# Side-chain replacements in a nanobody against a dinitrogenase iron-molybdenum cofactor biosynthesis protein

Target, dinitrogenase iron-molybdenum cofactor biosynthesis protein: MRIAVSATEADYNVAGVDPRFGRCSFFIIYDTETGEWSSFPNPAKDAVGGAAIKAVEFLKSKNVDVVVTGNLGPNATSSLTAAGIRAITGVTGKVLNAVKRAGE

Starting nanobody binder, numbered sequentially along the chain: EVQLVESGGGLVQPGGSLRLSCAASGYTISSYYLGWYRQAPGKGREFVAAISSGGTTYYADSVKGRFTISRDNSKNTVYLQMNSLRAEDTAVYYCAAYNYSALPRDYWGQGTQVTVSS

The two are predicted to dock like this:
Amino acid sequence: MRIAVSATEADYNVAGVDPRFGRCSFFIIYDTETGEWSSFPNPAKDAVGGAAIKAVEFLKSKNVDVVVTGNLGPNATSSLTAAGIRAITGVTGKVLNAVKRAGE
Amino acid sequence: EVQLVESGGGLVQPGGSLRLSCAASGYTISSYYLGWYRQAPGKGREFVAAISSGGTTYYADSVKGRFTISRDNSKNTVYLQMNSLRAEDTAVYYCAAYNYSALPRDYWGQGTQVTVSS
């Protein structure tokens, strides 16, 4: 299972959850099968429009199953549902703790 | 097929500087995010820096203020200027290219070694 967290910075050891989904600073991805962490600046942050849709396209390209984030708008919610990506919202605090919410 | 080739690594003393280059071939990189990652022995791959297609730059906190990423789309090349180098910067540095396309593949170079040692 591949879990993405919207993050404030690249280092998963210290990063906090970014409350923005579509324009968050980074996506940090944890693979529960390999135990690997990977960090990507969010390519949707620079999108002229449709940041939420572009963020979902990026997460799909990384084979993400679950995203953990703060806030979702209707475009993000619809796009995540269409991509088959489960969303856990309203999450704050550290990425290390936030990633555990995907087990719920 | 996109190919990325890193160059410019080497041995340098603490406080020194190096400039890494990553040349892309087989495709135009102007629509891609370009990034540098590094991997020290026995550690996972760590994000260093990235530059968007629009020129926005991103840095890991550990390198901010010391490293500068830039791109030259006319040469299909991304650069990493590394100043004030420290022993903890020792790693193999990899160039990467990606976008938000539905394509399943990121592109990675073979790596170039940077060693910071007195």

All structures and binding outcomes here are computed predictions, not measurements.

## Variant 1

Problem: Would Y33T + S52R + Y98R + Y100G be a predicted gain or loss for binding, with the starting nanobody as the template?

Solution: A predicted loss. The variant has no reliable bound position. In the template, binder Tyr33 (CDR1) and Ser52 (CDR2) hydrogen-bond to target Asp46, while the CDR3 rings Tyr98 and Tyr100 cover target Phe58, Pro43 and Lys54. Removing so much aromatic surface probably hurts, but no single replacement can be blamed.

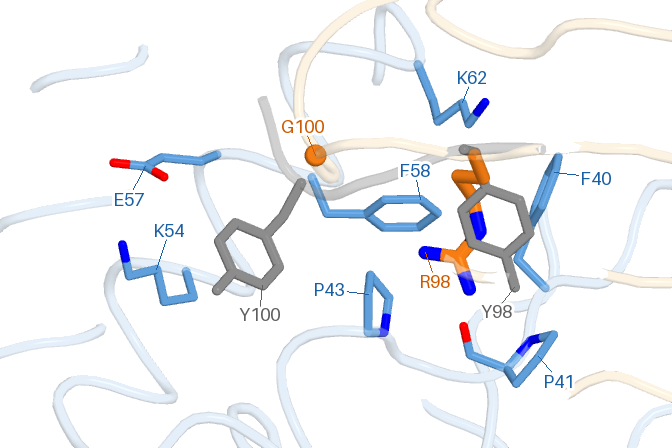
Y98R + Y100G, overlaid on the template's pose near target Pro43, Lys54 and Phe58, with old side chains gray, new ones orange and target residues blue. Throughout, dashed lines are the polar contacts of just the one model drawn; a bond that most other predictions lack is treated as absent in the text.

## Variant 2

Problem: Assess whether Y33L damages predicted binding.

Solution: It doesn't; predicted binding improves, and this becomes the template. Binder Tyr33 touches target Pro43 and hydrogen-bonds to its backbone and to Asp46. Leucine gives up those bonds but rests against both Pro41 and Pro43. Binder Tyr58 also trades its bond to target Asp46 for contact with Phe26. A nonpolar fit against the prolines seems worth more than the lost bonds.

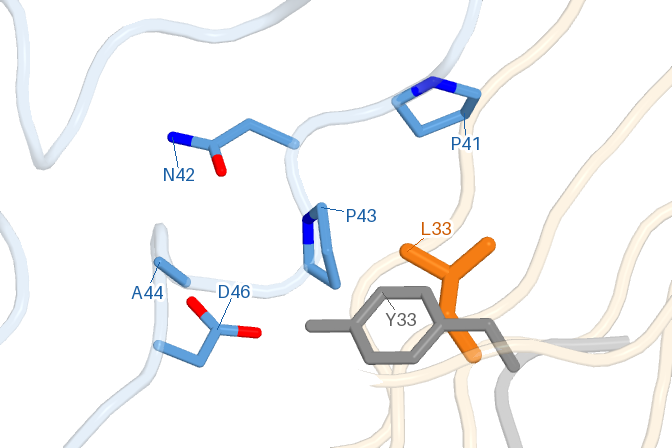
Y33L beside target Pro41, Pro43 and Asp46.

## Variant 3

Problem: Does A50S + N99F enhance modelled binding?

Solution: No, it greatly reduces modelled binding, leaving the placement uncertain. Binder Ala50 (CDR2) lies against target Pro41, and Asn99 (CDR3) only grazes target Pro43 and Phe58. A hydroxyl may suit the nonpolar proline poorly, or the new ring may crowd CDR3.

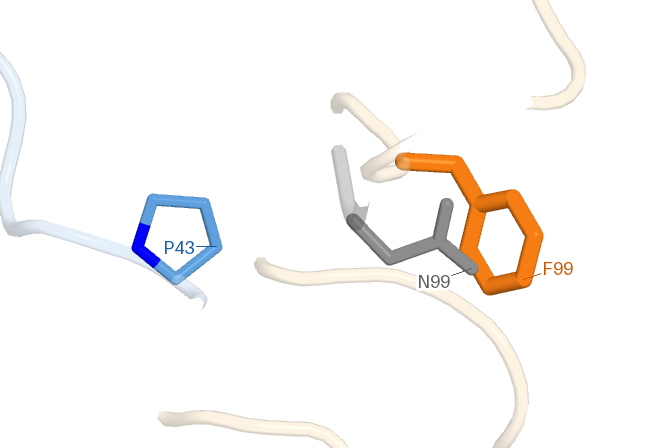
N99F near target Pro43.

## Variant 4

Problem: Is N99M expected to be affinity-enhancing or affinity-reducing?

Solution: Expected to be reducing. Binder Met99 skims target Pro43 and Phe58 just as asparagine does. The longer, more hydrophobic side chain gains nothing, though the contacts do not explain the decline.

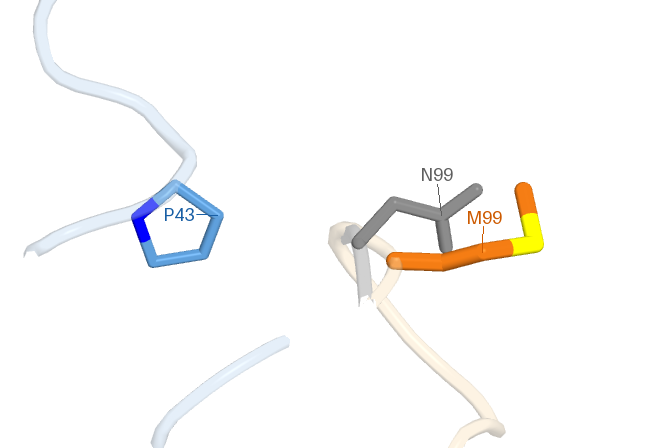
N99M near target Pro43.

## Variant 5

Problem: Does G54A + N99S + Y100F + L103G make the binder stickier in the model?

Solution: Yes, it is modelled as stickier and becomes the template. Binder Ala54 (CDR2) now reaches target Asp46, and Phe100 adds target Ala44 to the tyrosine's contacts with Pro43 and Lys54. Binder Ser99 and Gly103, both in CDR3, make no lasting contact. Framework Tyr37 picks up target Phe40, while binder Tyr98 loses Phe40 and a hydrogen bond to the Pro41 backbone. Added nonpolar contact plausibly helps, but the credit cannot be divided.

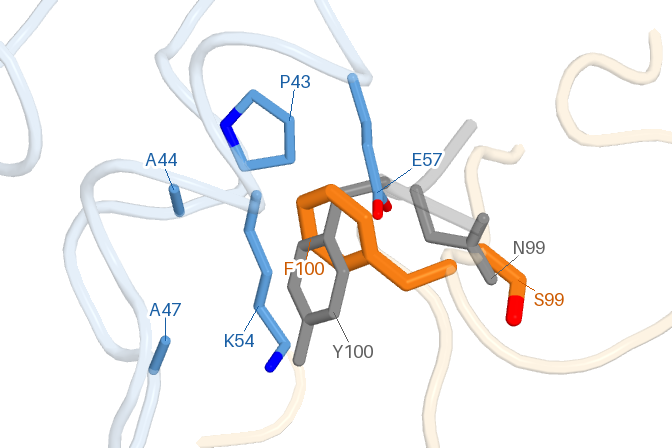
Y100F + N99S near target Pro43, Ala44 and Lys54.

## Variant 6

Problem: Is L33I + F100V predicted to bind more strongly or more weakly than the template?

Solution: It is predicted to be weaker. Binder Ile33 loses target Pro41, and Val100 loses Ala44 and Lys54, leaving both on Pro43 alone. Binder Ser52 and Ala54 also let go of target Asp46, and contact with Phe40 passes from binder Tyr37 to Tyr98. Both new side chains branch close to the backbone, so hydrophobicity without the right shape and reach appears insufficient.

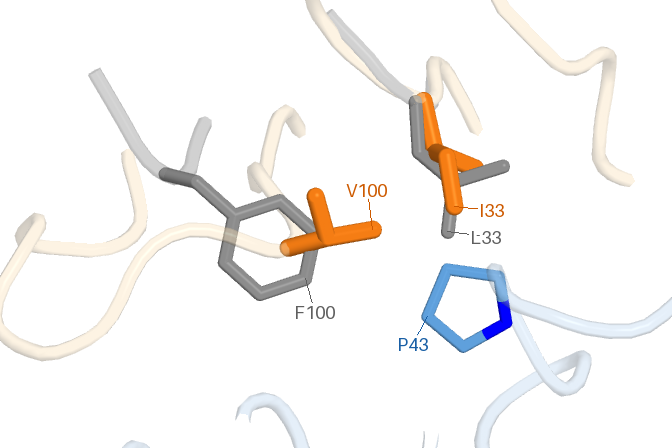
F100V + L33I at target Pro43, with the old binder overlaid on the new pose.

## Variant 7

Problem: Would S31D + T57L be a gain or a loss for computed binding?

Solution: A computed gain, and both replacements enter the template. Neither binder position 31 (CDR1) nor 57 (CDR2) holds a persistent contact with the target, before or after. The contacts leave this improvement unexplained.

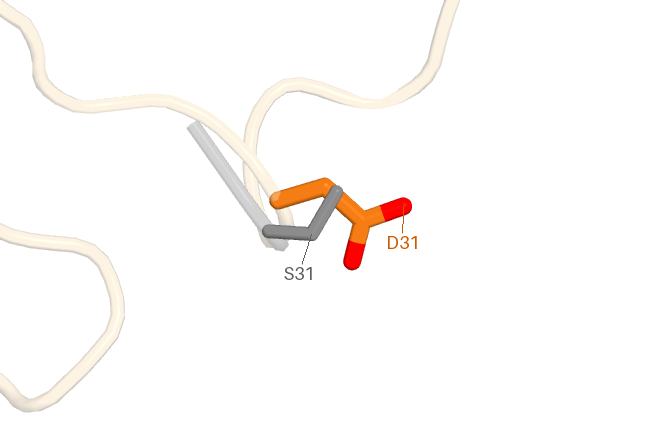
S31D, with no target residue close enough to be drawn.

## Variant 8

Problem: Assess whether Y32F + A54V harms predicted binding.

Solution: It doesn't; predicted binding improves, making this the template. Binder position 32 (CDR1) has no stable target contact with either ring. Binder Val54 keeps alanine's contact with target Asp46 and may cover it more fully, although the pair does not isolate that effect.

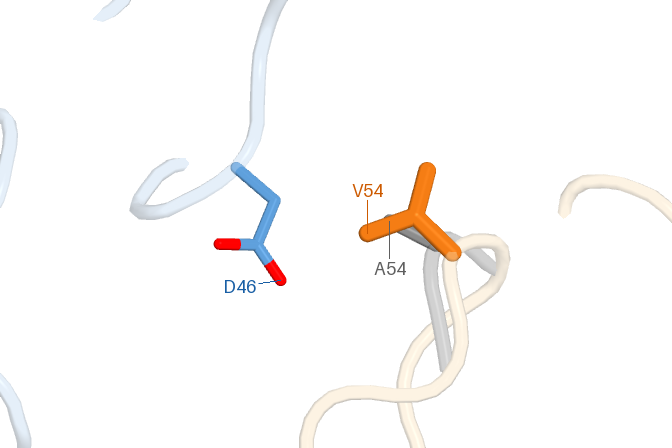
A54V beside target Asp46.

## Variant 9

Problem: Does A50E enhance modelled binding?

Solution: No, modelled binding falls sharply, and no dependable pose emerges. Binder Ala50 sets a methyl group against Pro41 on a target strand. Glutamate probably forces both bulk and charge into a tight, nonpolar spot. Here the loss belongs to a single replacement.

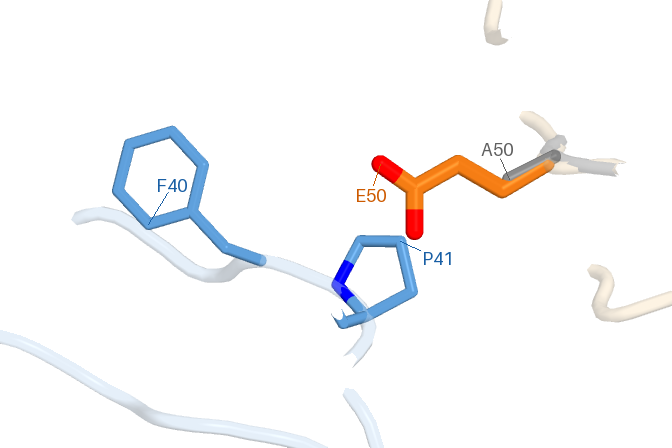
A50E, overlaid on the template's pose beside target Phe40 and Pro41.

## Variant 10

Problem: Is L33E + Y58S expected to raise or lower affinity?

Solution: Expected to lower it greatly. Binder Glu33 keeps target Pro43 but loses Pro41. Binder Tyr58 (CDR2) spans target Phe26, Pro41 and Lys45, whereas serine only brushes the first two. Binder Ser52 also loses its hydrogen bond to target Asp46. Both replacements withdraw nonpolar cover from Pro41, a likely cause.

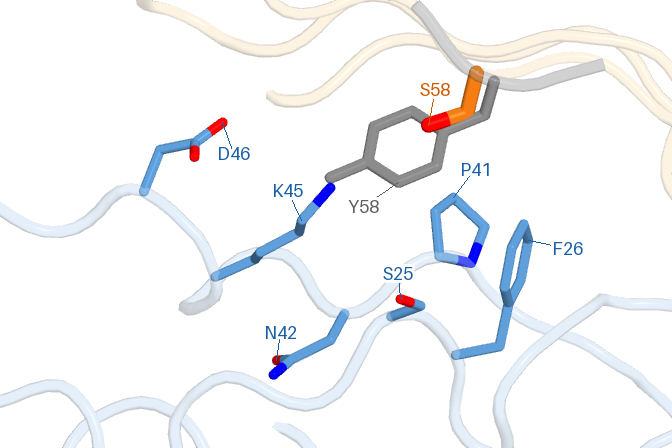
Y58S near target Phe26, Pro41 and Lys45.

## Variant 11

Problem: Does Y98N + D106R make the binder stickier in the model?

Solution: No, it is modelled as far less sticky, and it docks differently. Binder Tyr98 lies against target Pro43 and Phe58, but asparagine holds on to nothing. Binder Asp106 (CDR3) forms a salt bridge with target Lys62, whereas arginine ends up by target Gly35. Losing the ring and reversing the charge could each dislodge CDR3.

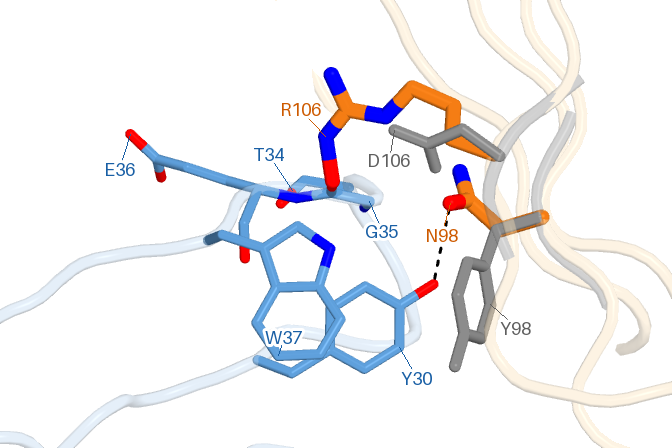
D106R + Y98N near target Thr34, Gly35 and Glu36, with the old binder overlaid on the new pose.

## Variant 12

Problem: Which better describes S52M + Y58Q + F100W + R105I: a stronger predicted binder than the template, or a weaker one?

Solution: A much weaker predicted binder, with no trustworthy placement. Binder Met52 lacks the hydroxyl that bonds to target Asp46, and Gln58 lacks the ring covering target Phe26 and Pro41. Binder Trp100 enlarges a side chain already against the target, while Arg105 (CDR3) has only a faint contact with target Ser61 to lose. Several causes are plausible.

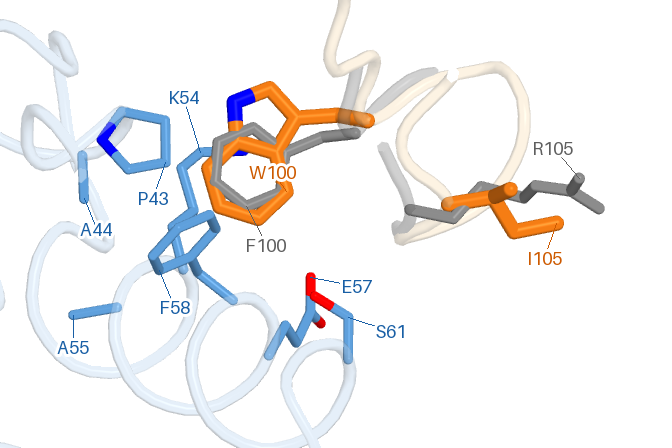
F100W + R105I near target Pro43, Lys54 and Ser61.

## Variant 13

Problem: Would Y58M + D106W be a predicted gain or loss for binding?

Solution: A large predicted loss. Binder Met58 retains target Phe26 and Pro41 but misses Lys45. Binder Trp106 touches target Phe40, Pro41, Phe58 and Lys62, and binder Pro104 gains target Glu57, yet the salt bridge is gone. The broader contact apparently cannot make up for losing the charge pair, the tyrosine ring, or both.

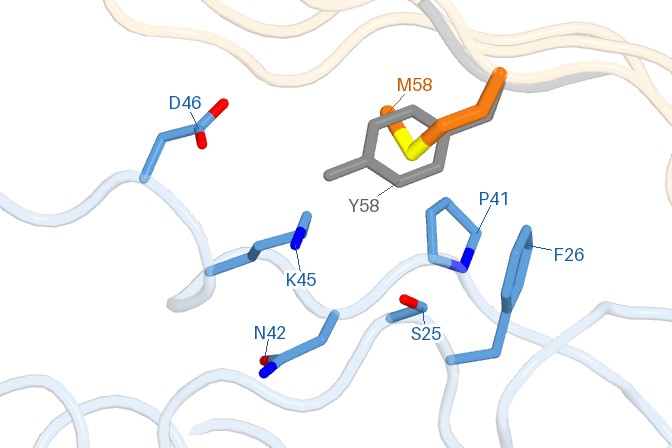
Y58M near target Phe26, Pro41 and Lys45.

## Variant 14

Problem: Assess whether S101A + R105K damages computed binding.

Solution: It doesn't; computed binding is about the same, and the template is kept. Binder position 101 (CDR3) has no sustained target contact either way. Binder Lys105 keeps the positive charge and gives up only arginine's glancing contact with target Ser61, which seems to matter little.

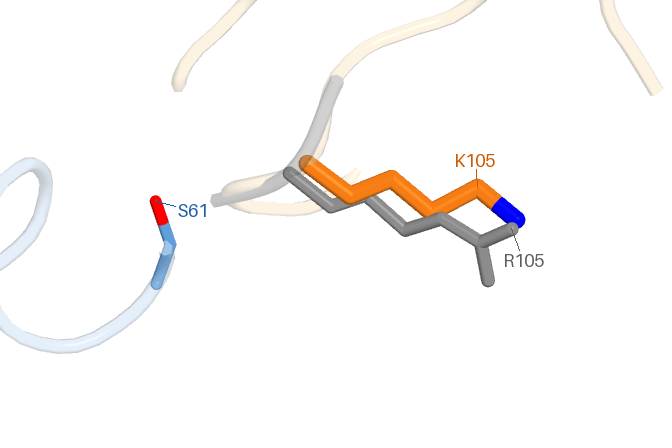
R105K near target Ser61.

## Variant 15

Problem: Does L33V + S52R + V54N + T56N enhance modelled binding?

Solution: No, it severely reduces modelled binding, and the pose is unresolved. Valine shortens binder Leu33, which touches target Pro41 and Pro43. The other replacements rebuild the CDR2 cluster around target Asp46, where binder Ser52 and Thr56 supply hydrogen bonds and Val54 sits alongside. Arginine could pair with aspartate in principle, but may be too long here.

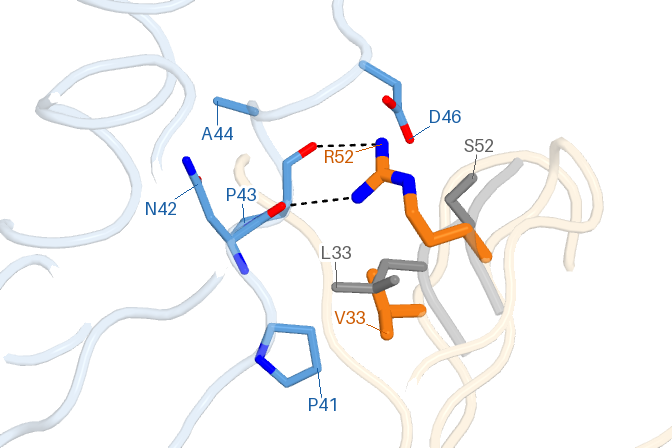
S52R + L33V near target Pro41, Pro43 and Asp46.

## Variant 16

Problem: Is F100P + R105K expected to be affinity-enhancing or affinity-reducing?

Solution: Expected to be reducing. Binder Pro100 keeps none of phenylalanine's contacts with target Pro43, Ala44 and Lys54, and Lys105 again loses touch with target Ser61. Since R105K is tolerated in variant 14, proline is the likelier cause, offering less reach and constraining the loop's backbone.

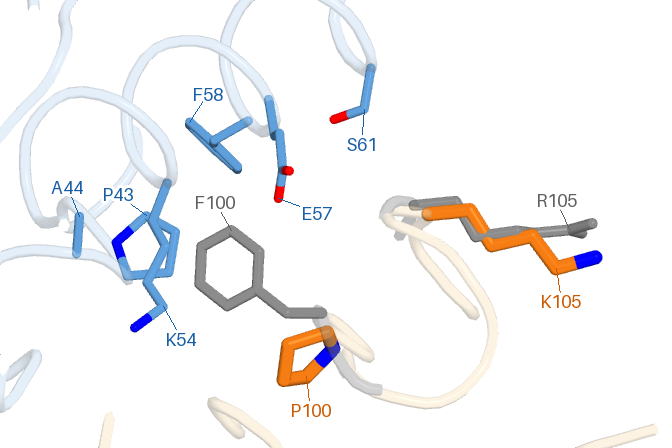
F100P + R105K near target Pro43, Ala44, Lys54 and Ser61.

## Variant 17

Problem: Does A50M + T56V + F100V + R105F make the binder stickier in the model?

Solution: No, it is modelled as much less sticky, without a credible bound arrangement. Binder Met50 may crowd target Pro41, Val56 cannot supply threonine's hydrogen bond to target Asp46, and Val100 shrinks the contact surface as in variant 6. Binder Phe105 adds bulk near target Ser61. Their separate effects are unknown.

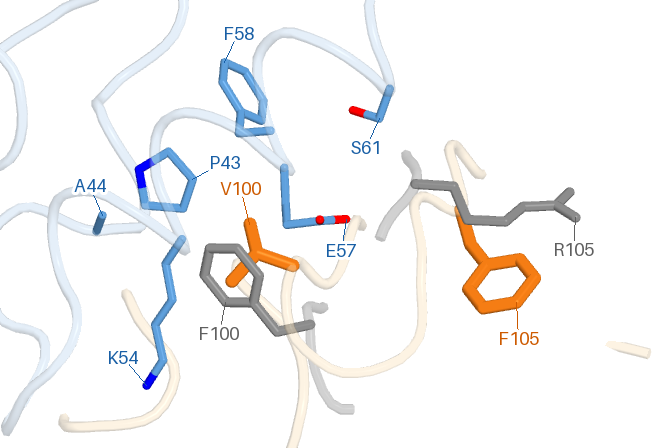
F100V + R105F near target Pro43, Lys54 and Ser61.

## Variant 18

Problem: Is Y58K + Y98F + P104L + R105N predicted to bind more strongly or more weakly than the template?

Solution: It is predicted to be far weaker, and its position is uncertain. Binder Lys58 substitutes a positive charge for a ring next to target Lys45, which may repel it. Binder Phe98 keeps a ring but drops the hydroxyl. Leu104 and Asn105 alter the CDR3 stretch where the backbone of binder Pro104 hydrogen-bonds to target Ser61. None is tested alone.

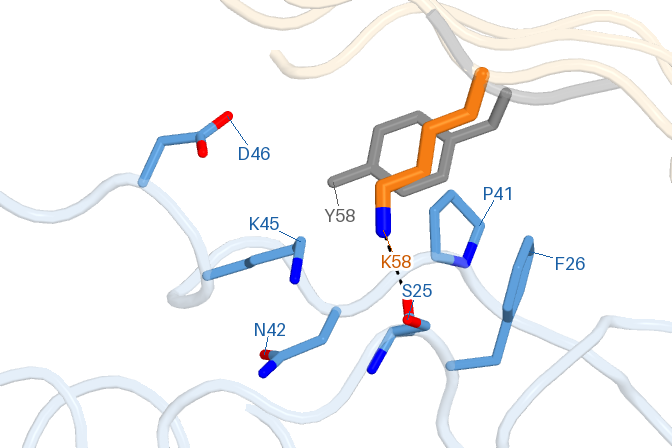
Y58K near target Phe26, Pro41 and Lys45.

## The resulting design

The best design overall is variant 8, which carries S31D + Y32F + Y33L + G54V + T57L + N99S + Y100F + L103G. It is predicted to bind far better than the starting nanobody, with a confidently modelled interface.

Final binder: EVQLVESGGGLVQPGGSLRLSCAASGYTISDFLLGWYRQAPGKGREFVAAISSVGTLYYADSVKGRFTISRDNSKNTVYLQMNSLRAEDTAVYYCAAYSFSAGPRDYWGQGTQVTVSS

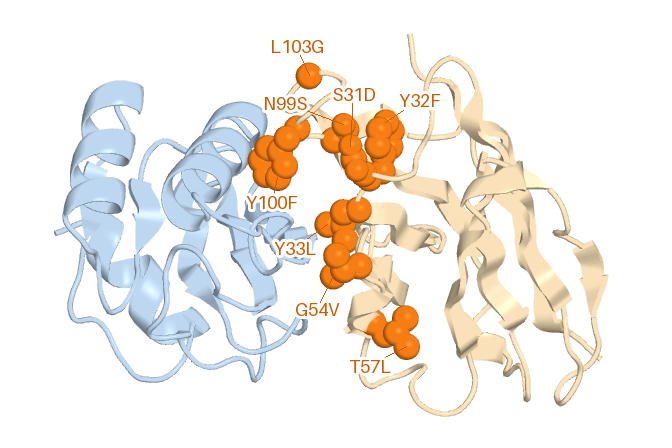
The whole final complex, with the target pale blue, the binder pale orange and side chains that differ from the start as orange spheres.

## What this target wants from a binder

The predictions favor close nonpolar cover over target Pro41 and Pro43. That means leucine at binder position 33, a small alanine at 50, and aromatic rings at 58, 98 and 100, which extend the contact to target Phe26, Phe58 and Lys54 respectively. The binder's framework contributes too, although it is never varied: Phe47 meets target Ala10, Phe26 and Pro41, and Tyr37 touches Phe40 and hydrogen-bonds to the Ser39 backbone.

Around this patch, the favored designs keep specific polar partners. Binder Ser52 and Thr56 offer short hydroxyl side chains to target Asp46, with a small nonpolar residue at 54 beside them. On the target's helix, Ser61 bonds to the backbone of binder Pro104, and Lys62 pairs with binder Asp106. Binder Asp61 remains near the like-charged target Glu9, a possible repulsion that goes untested.

The predictions disfavor glutamate at binder position 50 and methionine at 99, each shown by a single replacement. With less certainty, since the evidence comes from combinations, they also argue against charged or beta-branched residues at 33, removing the rings at 58, 98 or 100, disturbing the hydroxyls around target Asp46, and giving up the negative charge at binder position 106.